Biochemist: Which surface of the target, a Corynebacterium methylated-DNA--[protein]-cysteine S-methyltransferase, does this minibinder cover?

Structural biologist: A largely hydrophobic patch where an early loop meets helices, with charged residues at its rim. Every structure and binding outcome here is predicted from a model, not measured.

Biochemist: The target sequence is: MARLPNYASIDIDSPVGQLRARFCGTHIVGLWHREQRGFPDENEISNDTVPAHAAAGLRQWLAQYFAGDEPDEGLITPEIQGTDFAMRVYRALQTLPRGEMITYGGLARAIGKPRTARAVGRALGANPLLLIVPCHRVVAAHSLGGFAAPMVIKEFLLTLEGADLCAVKRRELKRPQATDGGLPELT

The starting binder, a loop followed by two helices, is: MSSSFSFGFSSEKVRRIMARFVERLEKKLRKYEKKEEEGELDEEDREYKEQIKKALAYYRALLQ

Predicted complex (target, then binder):
């Protein structure tokens, strides 16, 4: 018997503005900035309420993140959705620590699909869980690249995490340098 | 719930990061304003300039 998922949502104020979280039961299935591309249509939200402990867990997770700490993974239960390719991108990205960055090409190589940097960018633009899947940590070779929310927010998140933004400009990022062969900058 | 404690910015460390970010945005805004005076601001630059202005207003209010 097929059923539409029973979603509930809450809006949460944050240092980057208002966020909307979507839950299916106690699992968080979406987190969006109010101004990002793909912000959910209000008609997709049911009248159910988010369980109090799940909402509290997310509020604590966000409080820890914006305090500059690594949030306790036990505070939330994410359920990431996407195509098989997107899921490979998101899972690989979740292993990248705060304060570190990777290029689109670097992430494509990390998932074993080195010629897919453009598709990596599309998967990141469709990221359903802002911050939790840290797409703001993916940059181009010589620029910060794109972001689904306003670019000023990407800059703030990277600054909060202590990322070395000067290293983005020095095209000599260490990870694949010796054998890179001049992978083109993606914008 | 008391809204005087918005999460994420109550730590002194984060407030200093916000303050430094505001200073950086102020410098960028002046650079974009100069580009505009010289007729060199394209549409993408104008959109980014508006983002800077909105962020400055937001963070200045939080830091008061």
């Amino acid at each position: 018997m097929a059923r539409l998922p029973n979603y509930a949502s809450i809006d949460i104020d944050s240092p980057v503005g208002q966020l909307r979280a979507r839950f299916c039961g106690t699992h968080i299935v979406g987190l969006w900035h109010r101004e990002q591309r793909g912000f959910p249509d209000e008609n997709e939200i049911s009248n159910d309420t988010v369980p109090a402990h799940a909402a509290a867990g997310l509020r604590q997770w966000l409080a820890q993140y914006f305090a500059g700490d690594e949030p306790d993974e036990g505070l939330i239960t994410p359920e990431i959705q996407g195509t098989d390719f997107a899921m490979r991108v998101y899972r690989a990205l979740q292993t990248l620590p705060r304060g570190e960055m990777i290029t689109y090409g670097g992430l494509a190589r990390a998932i074993g699909k080195p010629r897919t940097a453009r598709a990596v960018g599309r998967a990141l633009g469709a990221n359903p869980l802002l911050l939790i899947v840290p797409c703001h940590r993916v940059v181009a070779a010589h620029s910060l690249g794109g972001f689904a929310a306003p670019m000023v927010i990407k800059e703030f998140l990277l600054t909060l995490e202590g990322a070395d933004l000067c290293a983005v400009k020095r095209r000599e990022l260490k990870r694949p340098q010796a054998t890179d062969g001049g992978l083109p900058e993606l914008t | 719930m008391s809204s005087s404690f918005s999460f994420g910015f109550s730590s002194e460390k984060v407030r200093r990061i916000m303050a430094r970010f505001v200073e950086r945005l102020e410098k960028k805004l002046r650079k974009y304003e100069k580009k505009e005076e010289e007729g060199e601001l394209d549409e993408e630059d104008r959109e980014y300039k508006e983002q800077i202005k909105k962020a400055l207003a937001y963070y200045r209010a939080l830091l008061q």

What does the binder mutant p.Phe7Ser+p.Lys28Arg do?

Structural biologist: Phe7, in the loop, rests on target Asp13 and Ser14, while Lys28, in the first helix, forms a salt bridge with target Glu155. Computed binding goes down sharply. Arg28 keeps the bridge but Ser7 holds nothing, so losing the ring is the likelier cause.

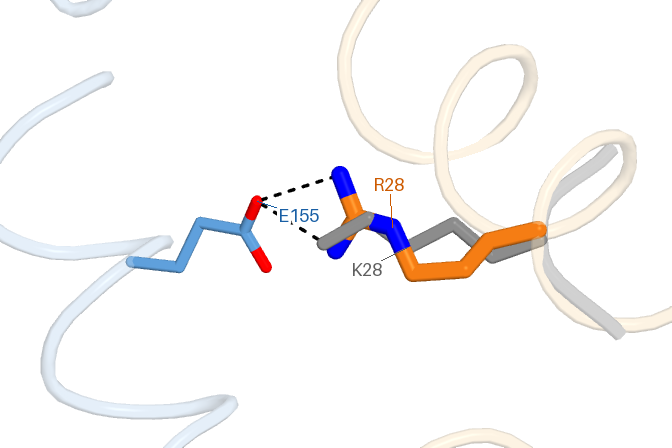
The p.Lys28Arg mutation beside target Glu155, with the old side chain gray, the new one orange and target residues blue. The close-ups each come from a single predicted structure, whose polar contacts are dashed; the discussion ignores those that don't recur across predictions.

Biochemist: What about p.Ile17Thr+p.Ala55Asn?

Structural biologist: Ile17, in the first helix, meets target Thr159 and Leu160; Ala55, in the second, meets target Val152. The predicted loss is large, and the mutant cannot be placed reliably. Both mutations put polar groups against hydrophobic surface, so either could be responsible.

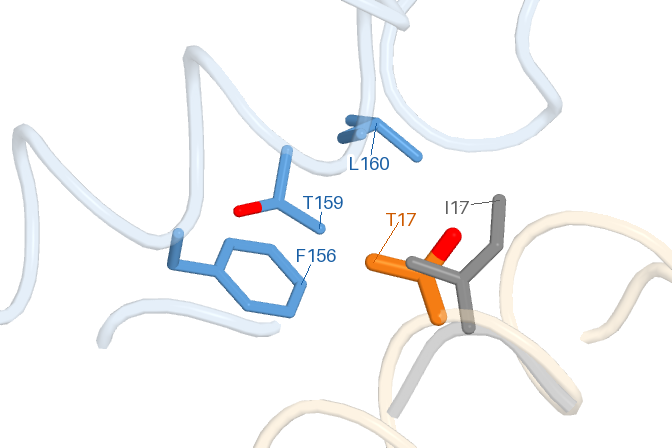
The p.Ile17Thr mutation with target Phe156, Thr159 and Leu160.

Biochemist: And p.Phe7His+p.Phe9Tyr, both in the loop?

Structural biologist: Phe7 covers target Asp13 and Ser14, whereas Phe9 only grazes target Pro15. Predicted affinity is about the same. His7 makes no lasting contact, but Tyr9 hydrogen-bonds to the target's Asp13 backbone and lies against Ser14, Pro15, Leu62, Ala63 and Phe66. One ring seems to substitute for the other.

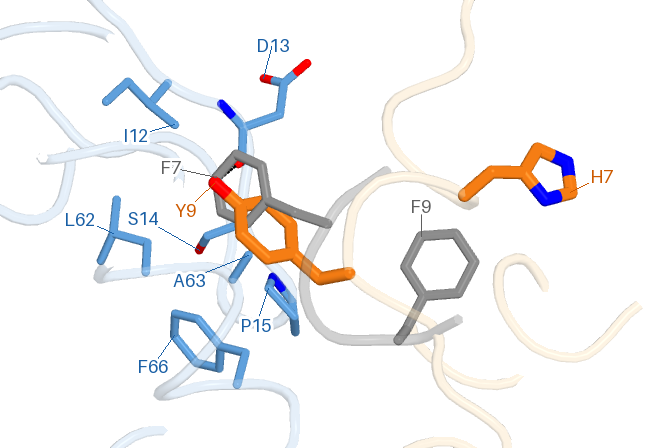
The p.Phe7His+p.Phe9Tyr mutations near target Asp13, Pro15, Leu62 and Phe66.

Biochemist: How does p.Lys13Arg+p.Lys28Ala fare?

Structural biologist: Lys13, in the first helix, brushes target Gly68, and Lys28 pairs with target Glu155. The mutant is predicted to impair binding. Arg13 gains a hydrogen bond to the target's Ala67 backbone, while Ala28 reaches nothing. Removing the long side chain may matter, but neither mutation is isolated.

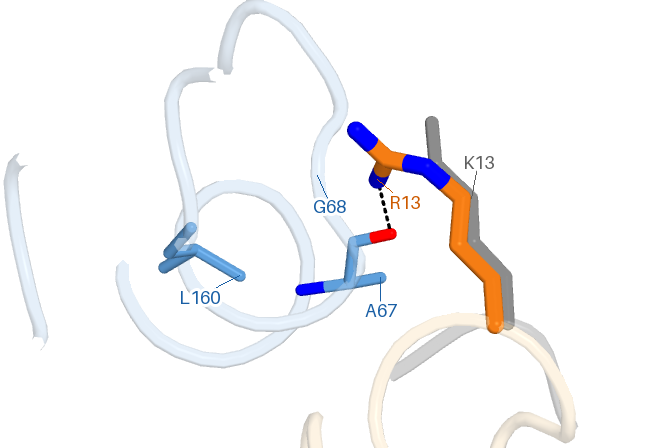
The p.Lys13Arg mutation with target Ala67, Gly68 and Leu160.

Biochemist: What happens with p.Arg24Ile+p.Tyr48Val?

Structural biologist: Arg24, in the first helix, hydrogen-bonds to target Thr159. Tyr48, in the second, lies across target Met151 and Val152 and hydrogen-bonds to Glu155. Predicted affinity is much lower, with no dependable placement. The shorter replacements probably sacrifice both reach and hydrogen bonding.

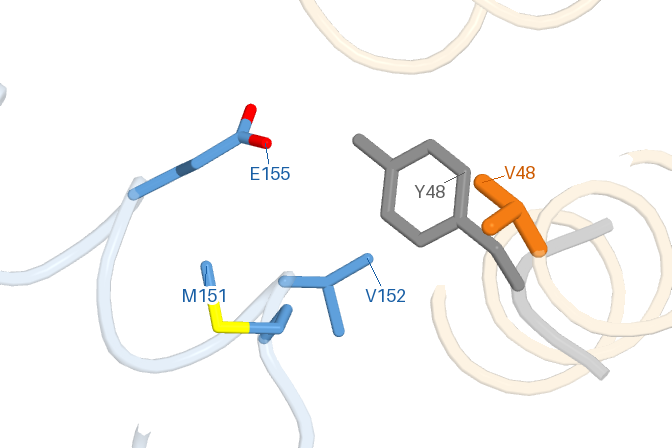
The p.Tyr48Val mutation with target Met151, Val152 and Glu155.

Biochemist: And p.Ser11Leu+p.Phe21Ile?

Structural biologist: Ser11, in the loop, has no regular partner; Phe21, in the first helix, sits on target Val152, Glu155 and Phe156. Computed binding drops steeply, leaving the complex uncertain. Isoleucine may not fill the ring's space, although Leu11 could contribute.

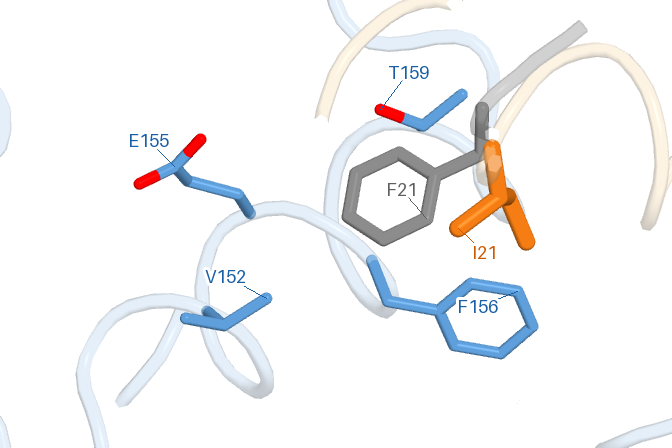
The p.Phe21Ile mutation, overlaid on the earlier pose, with target Val152, Glu155, Phe156 and Thr159.

Biochemist: What about p.Ile17Val+p.Lys28Arg?

Structural biologist: Ile17 touches target Thr159 and Leu160, and Lys28 bridges to target Glu155. Computed binding is essentially unchanged. Val17 keeps those neighbors and adds target Phe156, and Arg28 preserves the bridge. Both retain the original chemistry, and this tolerance of Arg28 points to Ser7 as the earlier problem.

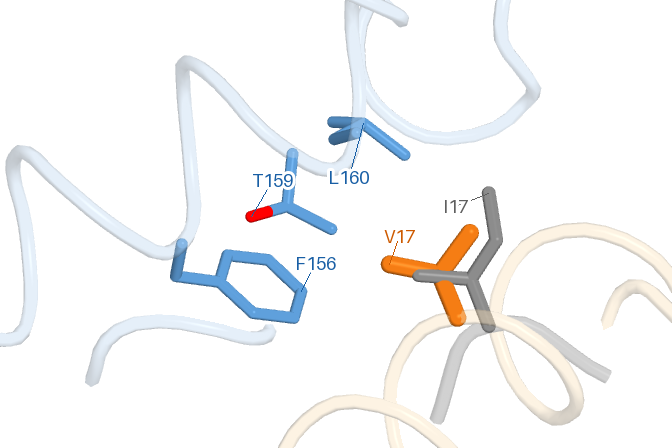
The p.Ile17Val mutation with target Phe156, Thr159 and Leu160.

Biochemist: How about p.Phe9Tyr+p.Gln51Ile?

Structural biologist: Phe9 skims target Pro15. Gln51, in the second helix, contacts target Pro150 and Val152 and hydrogen-bonds to the backbone of Met151 and Val152. There is a large predicted loss and no trustworthy pose. Tyr9 is tolerated alongside His7, so suspicion falls on Ile51, whose side chain cannot hydrogen-bond.

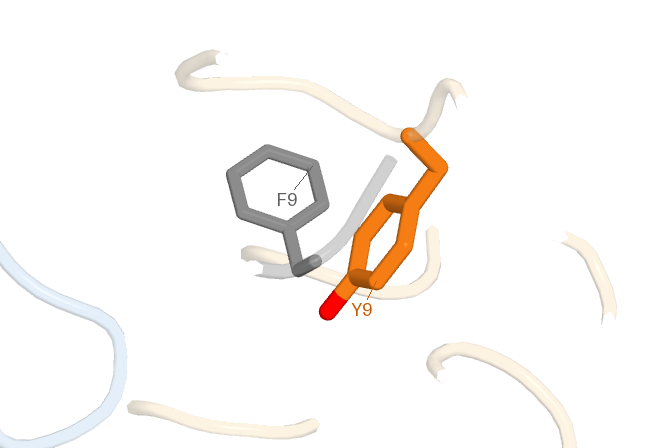
The p.Phe9Tyr mutation, overlaid on the earlier pose, with no target residue close enough to draw.

Biochemist: And p.Met18Phe+p.Lys28Gln?

Structural biologist: Met18, in the first helix, spans target Pro15 and Phe156, while Lys28 pairs with target Glu155. Computed binding goes far down. Phe18 keeps only Phe156, and Gln28 merely brushes target Glu155 and Lys169. A rigid ring may fit worse than flexible methionine, though the salt bridge disappears too.

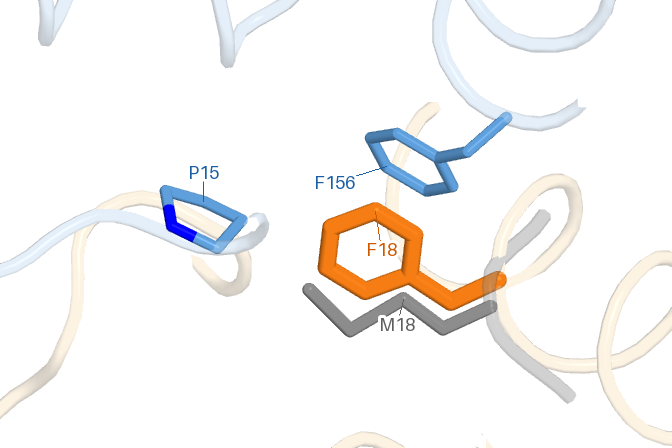
The p.Met18Phe mutation with target Pro15 and Phe156.

Biochemist: What does p.Val14Lys+p.Tyr59Trp do?

Structural biologist: Val14, in the first helix, touches target Ala67. Tyr59, in the second, hydrogen-bonds to the target's Pro15 backbone and leans on Phe156. This is predicted to impair binding severely, and the pose is unresolved. Lysine brings charge to a nonpolar contact and tryptophan trades the hydroxyl for bulk; either could hurt.

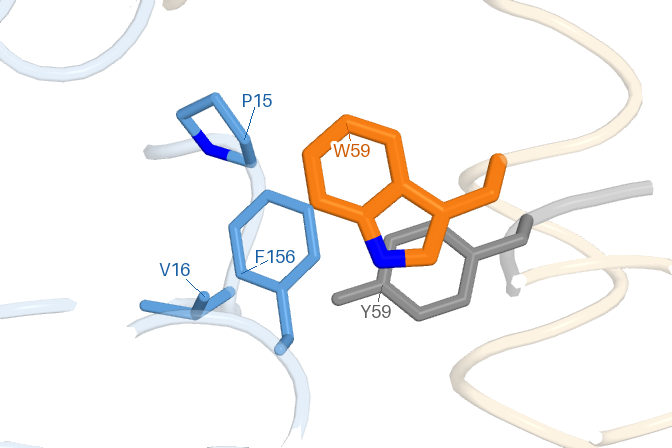
The p.Tyr59Trp mutation with target Pro15, Val16 and Phe156.

Biochemist: And p.Arg24Ser+p.Leu62Phe?

Structural biologist: Arg24 hydrogen-bonds to target Thr159; the binder's Leu62, late in the second helix, grazes target Pro15. Predicted affinity is lower. Neither replacement holds a contact, and binder Tyr59 loses its bond to Pro15. Serine is probably too short, and Phe62 may disturb Tyr59.

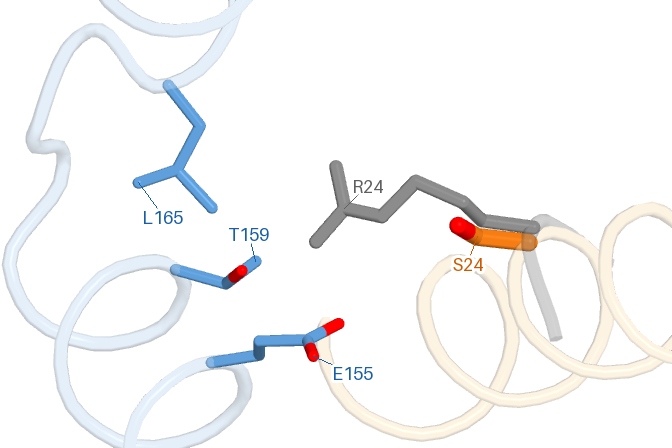
The p.Arg24Ser mutation with target Glu155, Thr159 and Leu165.

Biochemist: What about p.Lys28Pro+p.Gln51Lys?

Structural biologist: Lys28 pairs with target Glu155, and Gln51 grips the target's Met151 and Val152 backbone. The result is a large predicted loss, without a credible complex. Proline can break a helix, and lysine cannot reproduce an amide's hydrogen bonding, so both are suspects.

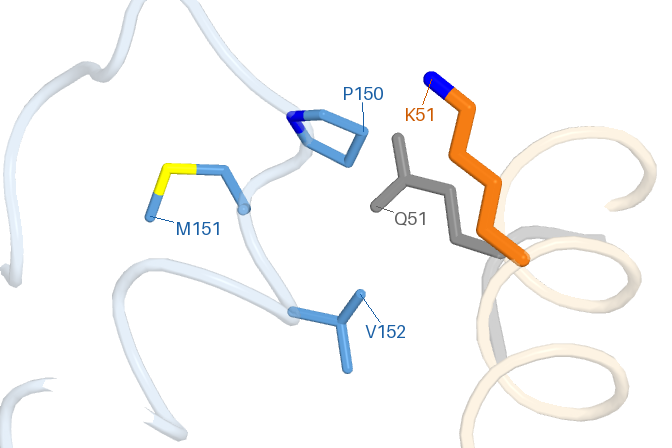
The p.Gln51Lys mutation with target Pro150, Met151 and Val152.

Biochemist: How does p.Tyr59Asp+p.Leu62Phe compare?

Structural biologist: Tyr59 engages target Pro15 and Phe156, and binder Leu62 skims Pro15. Predicted affinity is far lower. Phe62 now rests on Pro15, but Asp59 hardly reaches either of the tyrosine's partners. A short, charged side chain probably suits this hydrophobic spot poorly.

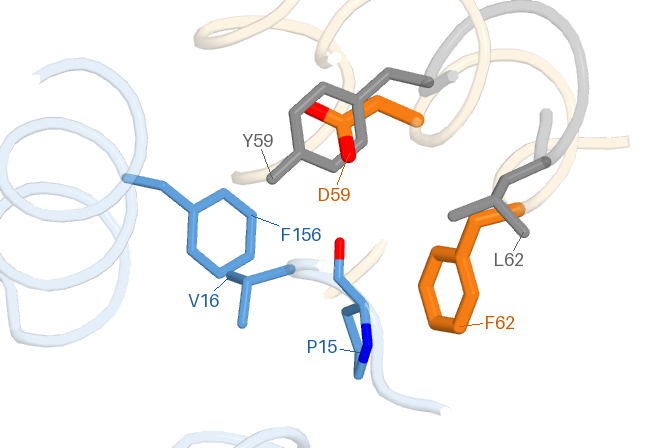
The p.Tyr59Asp+p.Leu62Phe mutations with target Pro15, Val16 and Phe156.

Biochemist: And p.Tyr48Val+p.Gln51Phe?

Structural biologist: Both original residues touch target Val152, with Tyr48 bonding to target Glu155 and Gln51 to the nearby backbone. Computed binding falls a long way. The binder shifts: Phe51 settles against target Val16, Val152, Ile153 and Phe156, Val48 only grazes Val152, and binder Met18 loses target Pro15 and Phe156. The new hydrophobic contacts apparently cannot replace the old arrangement.

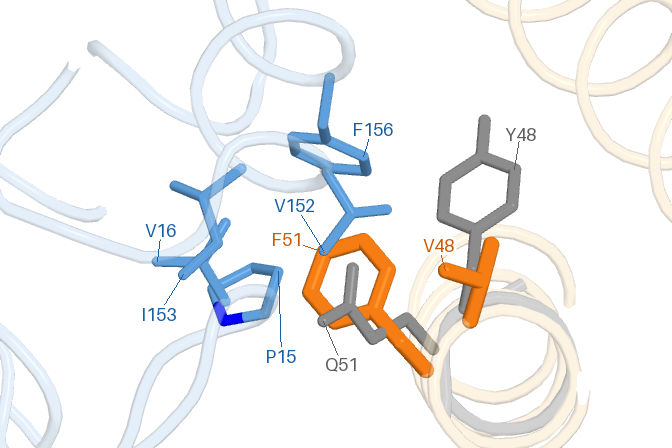
The p.Tyr48Val+p.Gln51Phe mutations, with the old binder overlaid on the new pose, near target Val16, Val152, Ile153 and Phe156.

Biochemist: What about p.Gly8Asn+p.Val14Asn?

Structural biologist: Gly8, in the loop, brushes target Ala63 and Ala67, and Val14 rests on Ala67. The mutant is predicted to impair binding greatly, and its placement is unreliable. Asn14 brings polarity to a nonpolar contact, while losing glycine may restrict the loop.

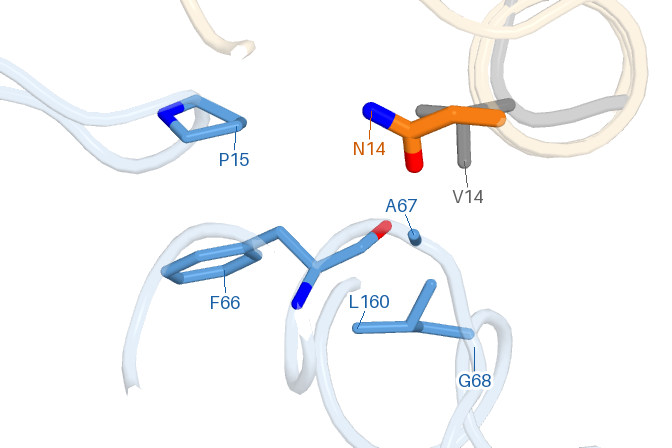
The p.Val14Asn mutation with target Pro15, Phe66 and Ala67.

Biochemist: And p.Ser3Lys+p.Ile17Val?

Structural biologist: Ser3, in the loop, has no stable partner, and Ile17 meets target Thr159 and Leu160. Computed binding goes up, making this the best design so far, and both mutations carry forward. Val17 again adds target Phe156, and binder Val14 gains target Phe66. Yet Lys3 holds nothing, and Val17 gives no predicted gain alongside Arg28, so the contacts do not fully explain it.

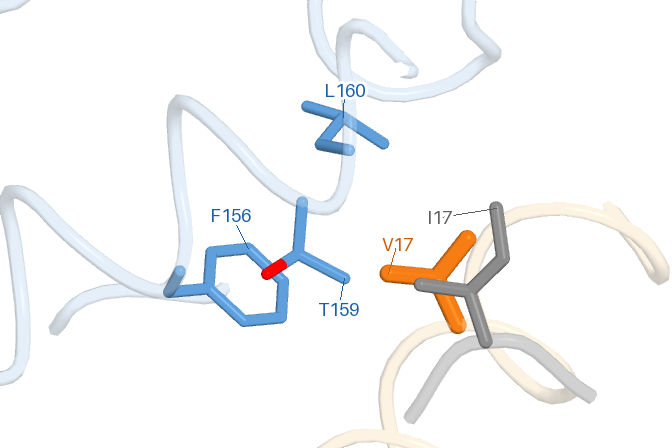
The p.Ile17Val mutation with target Phe156, Thr159 and Leu160.

Biochemist: On that background, what does p.Phe9Ser+p.Lys28Glu do?

Structural biologist: Phe9 now lies on target Ser14 and Pro15, and Lys28 still bridges to target Glu155. Predicted affinity holds about level, so neither mutation is kept. Ser9 lets go and Glu28 only brushes target Lys169, while binder Phe5 picks up Pro15. Another loop ring may be compensating, and the salt bridge looks dispensable here.

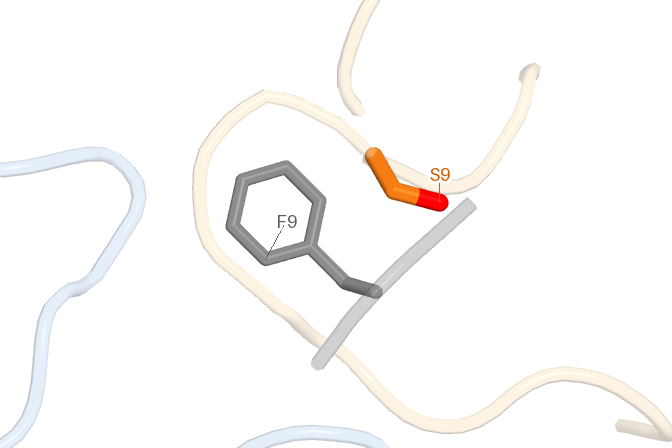
The p.Phe9Ser mutation, with the old binder overlaid on the new pose and no target residue close enough to draw.

Biochemist: And p.Val14Leu+p.Arg24Tyr?

Structural biologist: In the best design so far, Val14 touches target Pro15 and Phe66, and Arg24 hydrogen-bonds to target Thr159. The pair is predicted to improve binding and is kept. Leu14 retains Pro15, while Tyr24 hydrogen-bonds to target Glu155 and lies against target Leu165. Binder Phe21 gains Thr159, though Gln51 loses its bond to target Val152. Tyrosine's ring and hydroxyl plausibly suit this mixed surface, but the credit cannot be separated from Leu14.

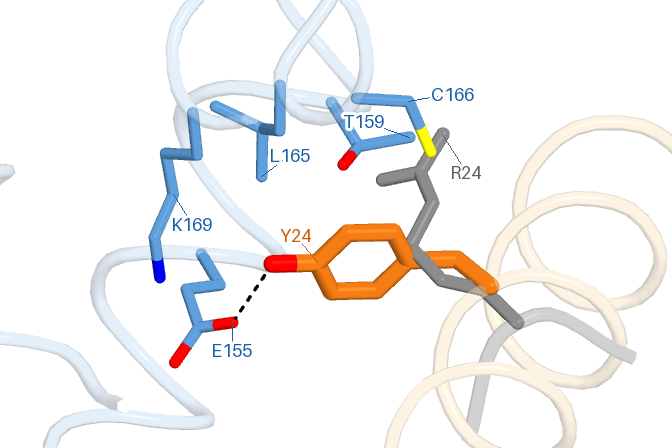
The p.Arg24Tyr mutation with target Glu155, Thr159 and Leu165.

Biochemist: Which design is best overall?

Structural biologist: That last one, carrying p.Ser3Lys+p.Val14Leu+p.Ile17Val+p.Arg24Tyr. Its predicted affinity is far higher than the starting binder's, and its interface is modeled with confidence.

Its sequence is: MSKSFSFGFSSEKLRRVMARFVEYLEKKLRKYEKKEEEGELDEEDREYKEQIKKALAYYRALLQ

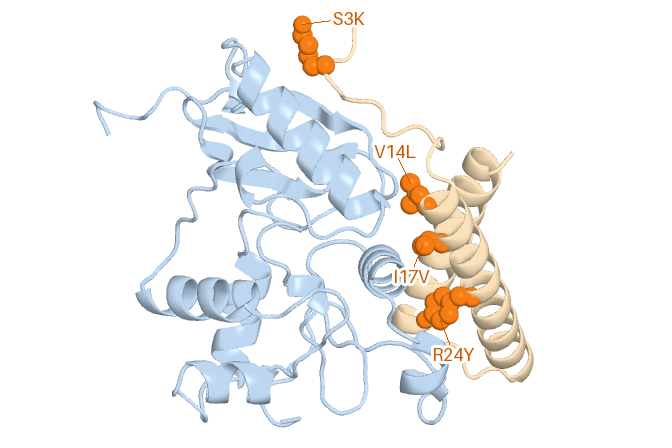
The final complex, with the target pale blue, the binder pale orange and side chains that differ from the start as orange spheres.

Biochemist: So what does this target want from a binder?

Structural biologist: The predictions favor hydrophobic cover over target Pro15, Val152, Phe156 and Leu160, supplied by binder Leu14, Val17, Met18, Phe21 and little Ala55. They also favor an aromatic ring in the binder's loop, such as Phe7, against target Asp13 and Ser14.

Around that core, they favor side chains that combine surface contact with hydrogen bonding: binder Tyr24 and Tyr48 at target Glu155, Gln51 at the target's Met151 backbone, and Tyr58 and Tyr59 at the backbone of target Ser14 and Pro15. Rim salt bridges join binder Lys28 to target Glu155, Lys54 to target Glu35, and Asp42 and Asp45 to target Arg175, though the first can be lost and the others are untested.

Since every mutation comes paired, individual blame remains an inference. Still, the predictions argue against polar residues at binder positions 14, 17 and 55, reshaping Met18 or Phe21, short side chains at 24, proline in the first helix, and replacing Tyr48, Gln51 or Tyr59.